# Editing a nanobody against a Gaiella occulta aldolase

The target is a putative 4-hydroxy-4-methyl-2-oxoglutarate aldolase from Gaiella occulta, possibly just one domain of it. All structures and binding effects here are predicted from modelled interfaces, not measured.

Target sequence: MDARIRPMWPGARVSGRAFTVRTPPGQHPSVKEALEIAGPGDVIVIDGAGFLERALWGDRLSLRAQERGIVGIVVDGAVRDVALIEELGFPVFAVASIPTAPQTDLAGEVGTVIECGGRRVEPGDLVVGDADGVVVVPAAAVDDVLGRLPRVAPPAGG

Starting nanobody: QVQLQESGGGSVQPGGSLTLSCAASGYTFNILIMGWFRQAPGKENEGVAAINTFSDRTTYADSVKGRFTISRDNAKDTVYLRMNSLKPEDTAIYYCASLHVSTRTEEYEVYWGQGTQVTVSS

Predicted complex (target, then binder):
Amino acid sequence: MDARIRPMWPGARVSGRAFTVRTPPGQHPSVKEALEIAGPGDVIVIDGAGFLERALWGDRLSLRAQERGIVGIVVDGAVRDVALIEELGFPVFAVASIPTAPQTDLAGEVGTVIECGGRRVEPGDLVVGDADGVVVVPAAAVDDVLGRLPRVAPPAGG
Amino acid sequence: QVQLQESGGGSVQPGGSLTLSCAASGYTFNILIMGWFRQAPGKENEGVAAINTFSDRTTYADSVKGRFTISRDNAKDTVYLRMNSLKPEDTAIYYCASLHVSTRTEEYEVYWGQGTQVTVSS
Repeated sequence: MDARIRPMWPGARVSGRAFTVRTPPGQHPSVKEALEIAGPGDVIVIDGAGFLERALWGDRLSLRAQERGIVGIVVDGAVRDVALIEELGFPVFAVASIPTAPQTDLAGEVGTVIECGGRRVEPGDLVVGDADGVVVVPAAAVDDVLGRLPRVAPPAGG
Repeated sequence: QVQLQESGGGSVQPGGSLTLSCAASGYTFNILIMGWFRQAPGKENEGVAAINTFSDRTTYADSVKGRFTISRDNAKDTVYLRMNSLKPEDTAIYYCASLHVSTRTEEYEVYWGQGTQVTVSS
């Protein structure tokens, strides 16, 4: 993903299956819907259209996500409550932090193909994030691993 | 960095069973796949079985289908290879391998265990 997608606290790391959200700029209803549907091992991936003037995520949603076994989020947009989120140990990757609350007037979509941080993300794609940024691995790209690995010899002496 | 520790190798008679295990330690966060490879004397390295750590989908070489089973524990840092109906041609050094993705470069990286000997003979 684009370099502007950053961990919101030092040492934040995420690994899991993408649960996708597309939301209108600064709008919250589909973010809350995703929180009700996503489950254990999911990473919520939010196309917030790069809009930075309202937060799409905070500490209360992070606590709720932890209770559901959601392993982190990635937001092409802004979040809030970064210090409280760090205390929870919940992985959040985003463009910026801002204290301004989201609006609730417009719904988006969940479970669709999105673009996040300049990357195409399909539901079920693998999302891996750490201090260096976020990588999306297409689910289909992992299926041919036995074909790839036989070309790599074991280390000398093994 | 990741370290892989294999165990469970040994000698068994034809038709016997063994279970191999591979424990991953260190930076296991970005493991995509864990799997087993084997190299018999004078032969090329052969993929045996693999498991996707996110979907739990499994893949097997045709030579082991129906006899070998790969599985993963709830902690998701250890994989097992249950080998049933063993044949002399299964004799090899078995290597655990893990496939990782670099978050910086989007390149795949492979780490190998030291190997464990499996010998099938009467």

Numbering runs sequentially along each chain, without an antibody scheme.

The nanobody starts out across a largely hydrophobic surface of strands and a helix. From CDR1, F29 lies against target R13, V14 and V128, while Y27 hydrogen-bonds to target D130. F54 of CDR2 covers target S15, G16 and L126, and V101 and T103 of CDR3 sit over target V128, V135 and V137. Binder I33, F37 and A50 meet the helix, and framework Y95 and W112 reach the prolines beyond it.

Each mutant is built on the best design so far, the working design, and compared with it.

## 1. I33F and Y108E

With I33F and Y108E, the mutant should come out about level with the working design. F33 keeps the isoleucine's contacts with target V142 and V145 and extends along the helix to L149. In CDR3, E108 trades the tyrosine's glancing contacts for a salt bridge to target R148. Such an exposed ion pair may earn little over solvation, or the edits may cancel. Neither is kept.

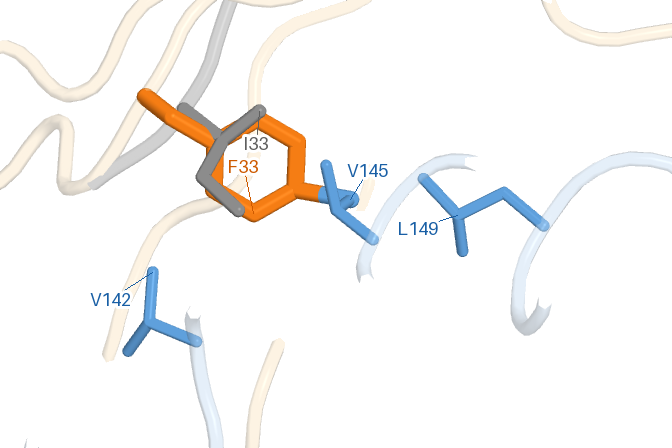
I33F beside target V142, V145 and L149, with the old side chain gray, the new one orange and the target blue. These views use one predicted model apiece and draw its polar contacts as dashes; the discussion ignores those that don't recur across predictions.

## 2. S55D and E106G

Engineered into the working design, S55D and E106G tighten predicted binding. D55 in CDR2 now just grazes target R17. G106 in CDR3 gives up the glutamate's salt bridge to target R119 and most of its contact with V135. The nanobody repositions, bringing I33 onto target L146 and A50 and T59 onto L149. Glycine's flexibility may permit this closer fit to the helix, though the edits cannot be separated. Both carry forward.

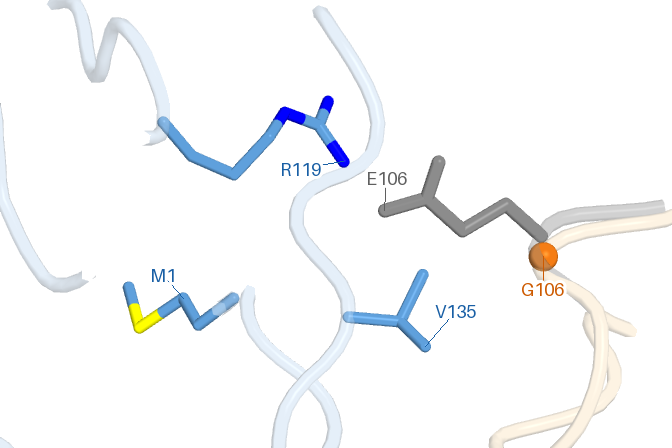
E106G with target M1, R119 and V135.

## 3. I51Q and N52M

Introducing I51Q and N52M into CDR2 decreases predicted affinity. M52 settles against target V142, which the asparagine only brushed, while Q51 loses the isoleucine's faint contact with target L146. The nanobody moves again and surrenders the helix contacts that I33, A50 and T59 just gained. Position 51 usually faces the antibody core, so a polar glutamine may unsettle the loop. Both edits are dropped.

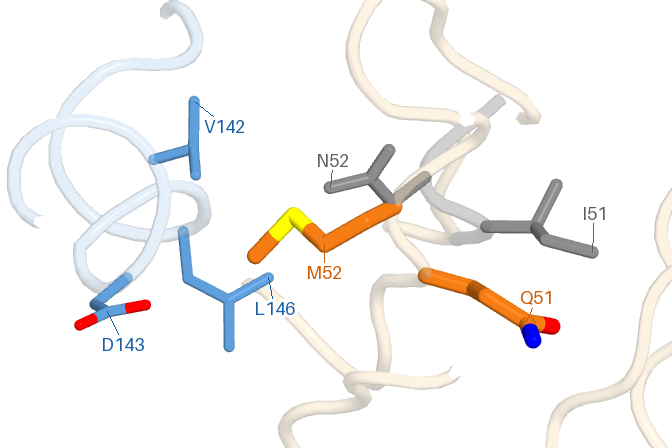
N52M and I51Q near target V142, D143 and L146.

## 4. F29I and I33S

F29I and I33S, both in CDR1, likely make the nanobody a tighter binder. I29 lets go of target V128 but stays against R13, V14 and S15, with a backbone hydrogen bond to S15. S33 retains only target V145. As the nanobody resettles, L32 meets target V142, F37 meets L146 and A50 meets V145, although A50 and T59 leave L149. Less bulk may let the neighbours seat better. This becomes the working design.

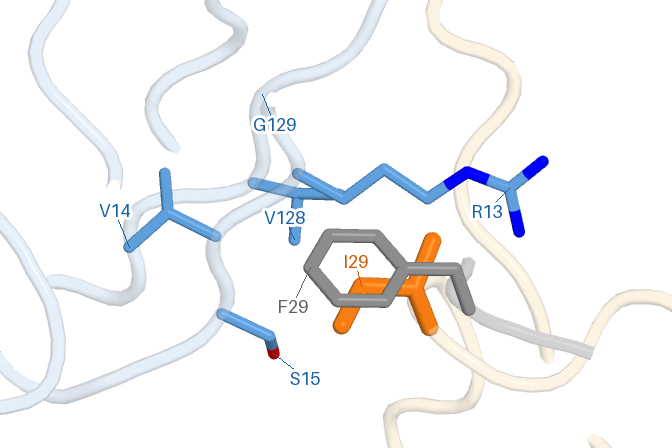
F29I against target R13, V14, S15 and V128.

## 5. I29F and V101I

A mutant carrying I29F and V101I should fall behind the working design. The restored phenylalanine regains target V128 but lacks the backbone hydrogen bond to S15. I101 adds target V135 to the valine's V128 and V137, while binder Y27 loses its packing against target D130. The extra hydrophobic contact apparently fails to offset the disturbance to CDR1, and neither edit stays.

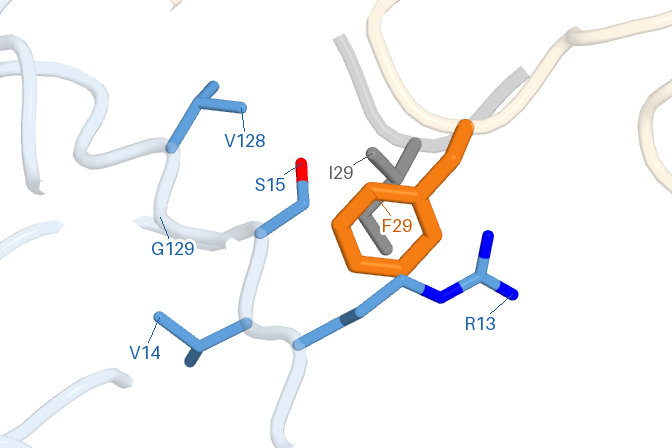
I29F alongside target R13, V14, S15 and V128.

## 6. A97L and V101A

Together, A97L and V101A greatly loosen modelled binding. At the base of CDR3, L97 reaches target L149 where alanine had no lasting contact. A101 still touches target V128 but falls short of V137, and binder I29, F37 and N52 all lose contacts. Alanine may underfill the valine patch, or leucine may crowd the loop's base. The working design stands.

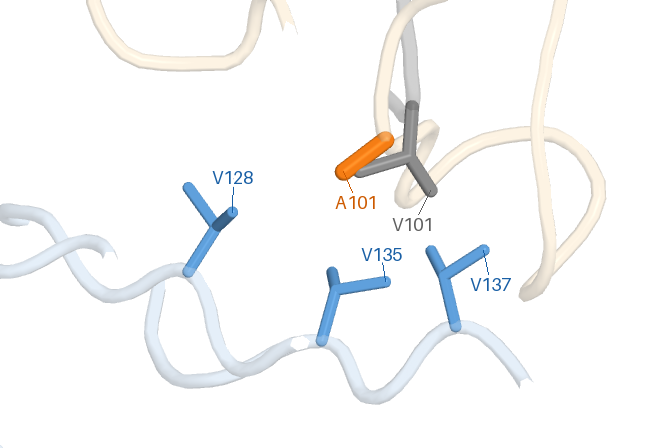
V101A over target V128, V135 and V137.

## 7. N52V and V110I

Introducing N52V and V110I lowers the expected affinity. I110 in CDR3 meets target L149 just as valine did. V52 leaves the asparagine's partner, target V142, for D144, a poor match for a nonpolar side chain. Binder S33 gains a hydrogen bond to the helix backbone, but R57 loses its salt bridge to target D143. The grip on the helix seems to be rearranged for the worse, and both edits are discarded.

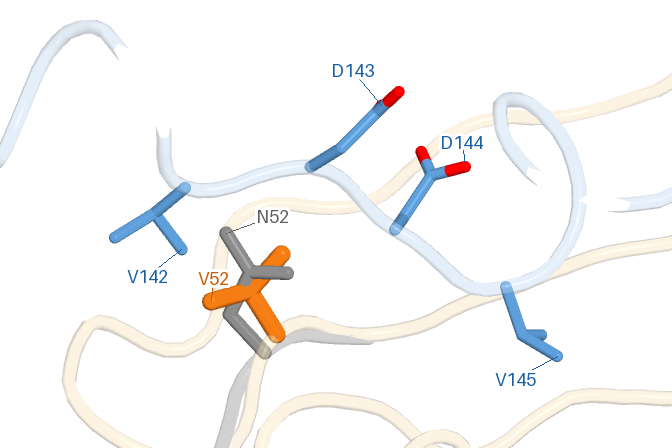
N52V next to target V142, D143, D144 and V145.

## 8. Y27W and Y108R

Y27W with Y108R likely makes a much looser binder. W27 still lies against target R13 and D130, but the hydrogen bond to D130 goes with the tyrosine's hydroxyl. R108 exchanges packing against target V137 for a hydrogen bond to the backbone of A141, placing a charge beside a hydrophobic patch. Either change could be costly, and neither is retained.

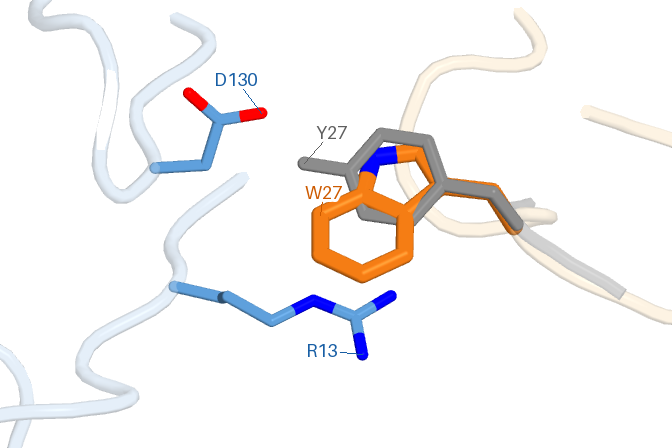
Y27W beside target R13 and D130.

## 9. T53V and H100N

With T53V in CDR2 and H100N in CDR3, the mutant should come out ahead of the working design. Neither position holds a persistent target contact before or after, and the only gain is binder S33 meeting target V142. The contacts do not really explain this result, though an effect on loop shape is possible. Both edits join the working design.

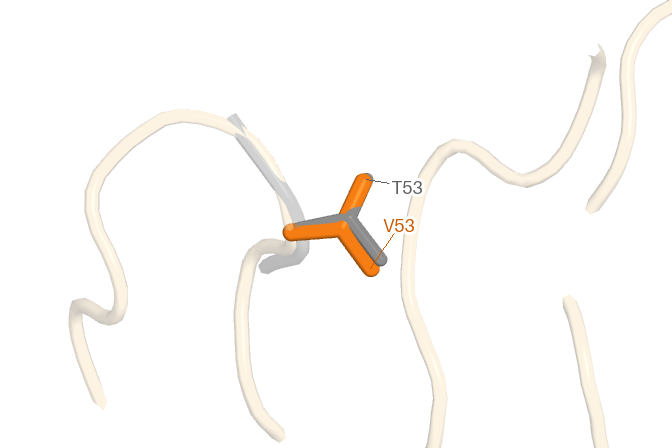
T53V, with no target residue near enough to draw.

## 10. L32F and N52R

Built into the working design, L32F and N52R sharply weaken predicted binding. The mutant cannot be placed reliably on the target, so its contacts are unknown. Beforehand, L32 in CDR1 sits lightly among target L126, V128, V137 and V142, and N52 rests against V142. A ring and a long charged side chain may overfill that space. Both are rejected.

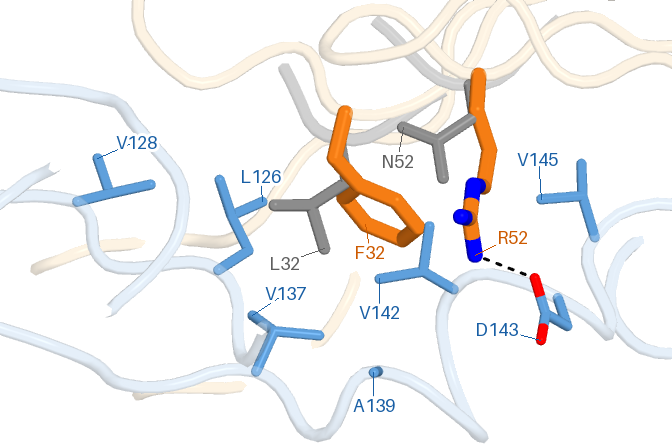
L32F and N52R near target L126, V128, V137 and V142.

## 11. Y27Q and L32F

Introducing Y27Q and L32F reduces predicted affinity severely, again with no trustworthy docked arrangement. Glutamine removes the ring that lay against target R13 and D130, along with its hydrogen-bonding hydroxyl. Suspicion also falls on F32, which this mutant shares with the previous one, but it is never tested alone. The working design is unchanged.

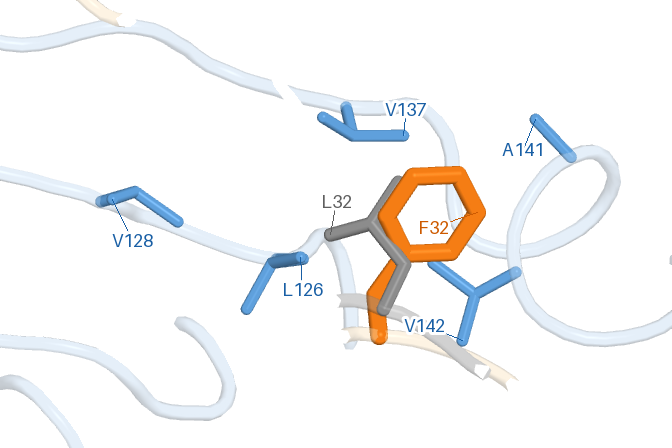
L32F among target L126, V128, V137, A141 and V142.

## 12. I29F and R57S

I29F and R57S likely leave the nanobody a looser binder. F29 covers target R13, V14 and S15 as isoleucine does, but again lacks the backbone hydrogen bond. In CDR2, S57 is too short and uncharged to replace the arginine's salt bridge to target D143. Two polar anchors go with nothing in return, which plausibly explains the decline. Neither edit is kept.

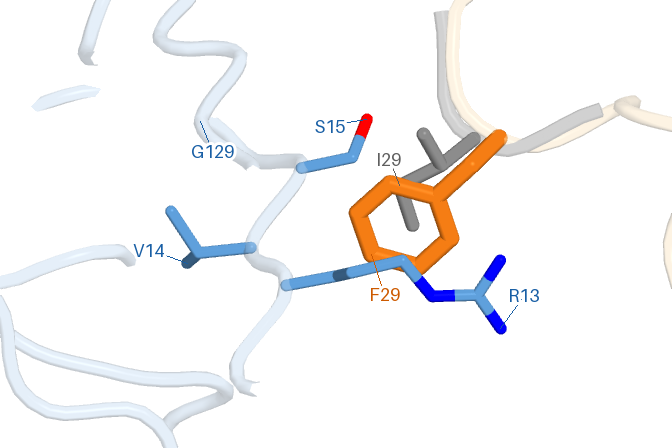
I29F facing target R13, V14, S15 and G129.

## 13. L99R and Y108L

The L99R and Y108L mutant should land far behind the working design. Where leucine only skimmed the helix, R99 in CDR3 lies against target V145 and hydrogen-bonds to the backbone of V145 and R148. L108 abandons the tyrosine's partners, target V137 and A141, for V145, while binder S33, N45 and A50 lose contacts. Both new side chains converge on V145 and may displace their neighbours. They are set aside.

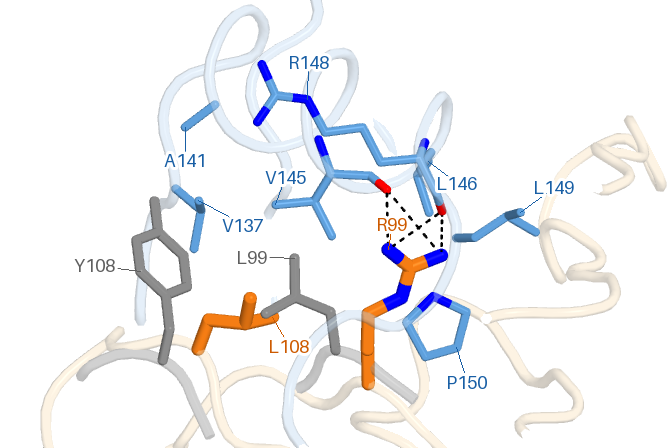
L99R and Y108L around target V137, A141, V145 and R148.

## 14. F54M and T59L

Placed in CDR2, F54M and T59L markedly loosen computed binding. M54 keeps target R17 and L126 and adds V142, but loses G16 and the backbone hydrogen bond to R17. A flat ring probably suits the surface over that glycine better than a flexible chain. L59 firms up the threonine's slight contact with target L146 but also abuts acidic D144, and binder S33 and N52 stop packing against target V142. Neither edit carries forward.

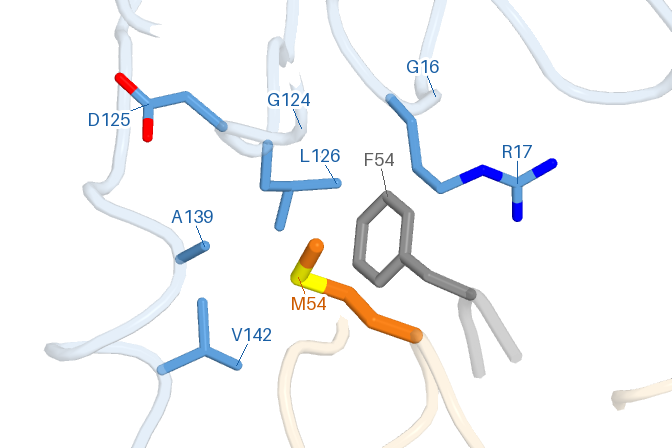
F54M with target G16, R17, L126 and V142.

## 15. L32I and G106A

Introducing L32I and G106A greatly decreases predicted affinity. I32 presses against target L126 alone, where leucine lightly spanned the patch, and A106 grazes target V135 just as glycine did. Binder S33 slides from target V142 to D144 and V145, while F37 and A50 lose helix contacts. Branching near the backbone at 32, or reduced flexibility at 106, may alter the fit. Both are dropped.

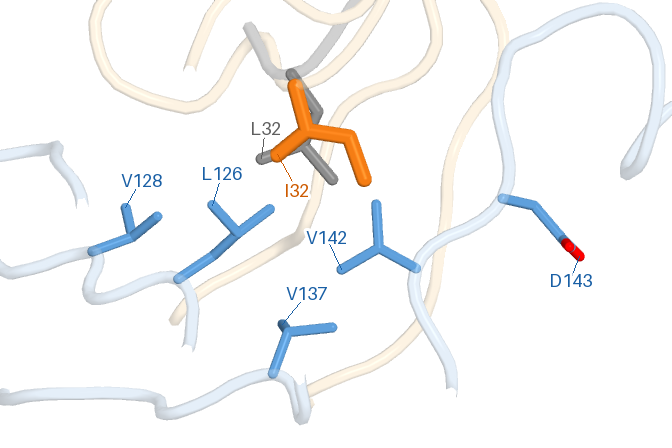
L32I near target L126, V128, V137 and V142.

## What this target wants from a binder

The best design is mutant 9, carrying F29I, I33S, T53V, S55D, H100N and E106G. It is predicted to bind far better than the start, with a confidently modelled interface.

Final nanobody: QVQLQESGGGSVQPGGSLTLSCAASGYTINILSMGWFRQAPGKENEGVAAINVFDDRTTYADSVKGRFTISRDNAKDTVYLRMNSLKPEDTAIYYCASLNVSTRTGEYEVYWGQGTQVTVSS

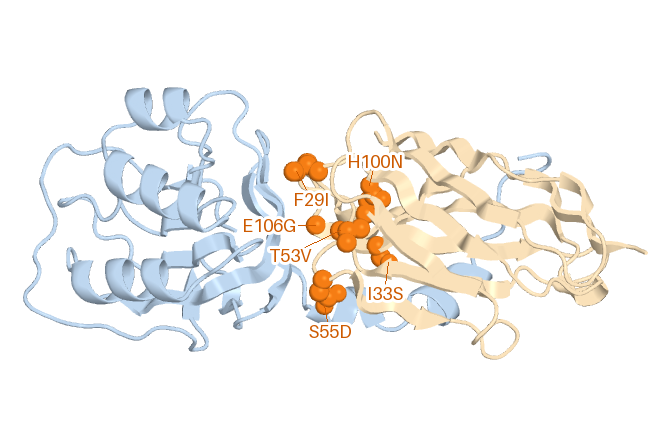
The final complex, with the target pale blue, the binder pale orange and side chains changed from the start as orange spheres.

Because edits always came in pairs, preferences at single positions are inferences. On the target's strands and adjoining loops, the predictions favor closely fitted side chains with polar anchors: binder Y27 and T103 hydrogen-bonding to target D130, I29 against target R13 to S15, the F54 ring over target G16, and a medium-sized V101 on target V128 and V137. Binder Y108 spans target V137 and A141.

Along the helix, they favor a small S33 and a compact N52 at target V142, with R57 pairing with target D143. Nonpolar F37, A50 and V110 cover target V145, L146 and L149 between them, and Y95 and W112 meet the prolines beyond. Leucine at binder 32 and glycine at 106 look worth keeping.

The models argue against extra bulk at binder 32 and 52, nonpolar side chains against target D144, and arginine at 99 or 108 beside the hydrophobic patch. Above all, they give little reward for a new contact that costs the fit of its neighbours.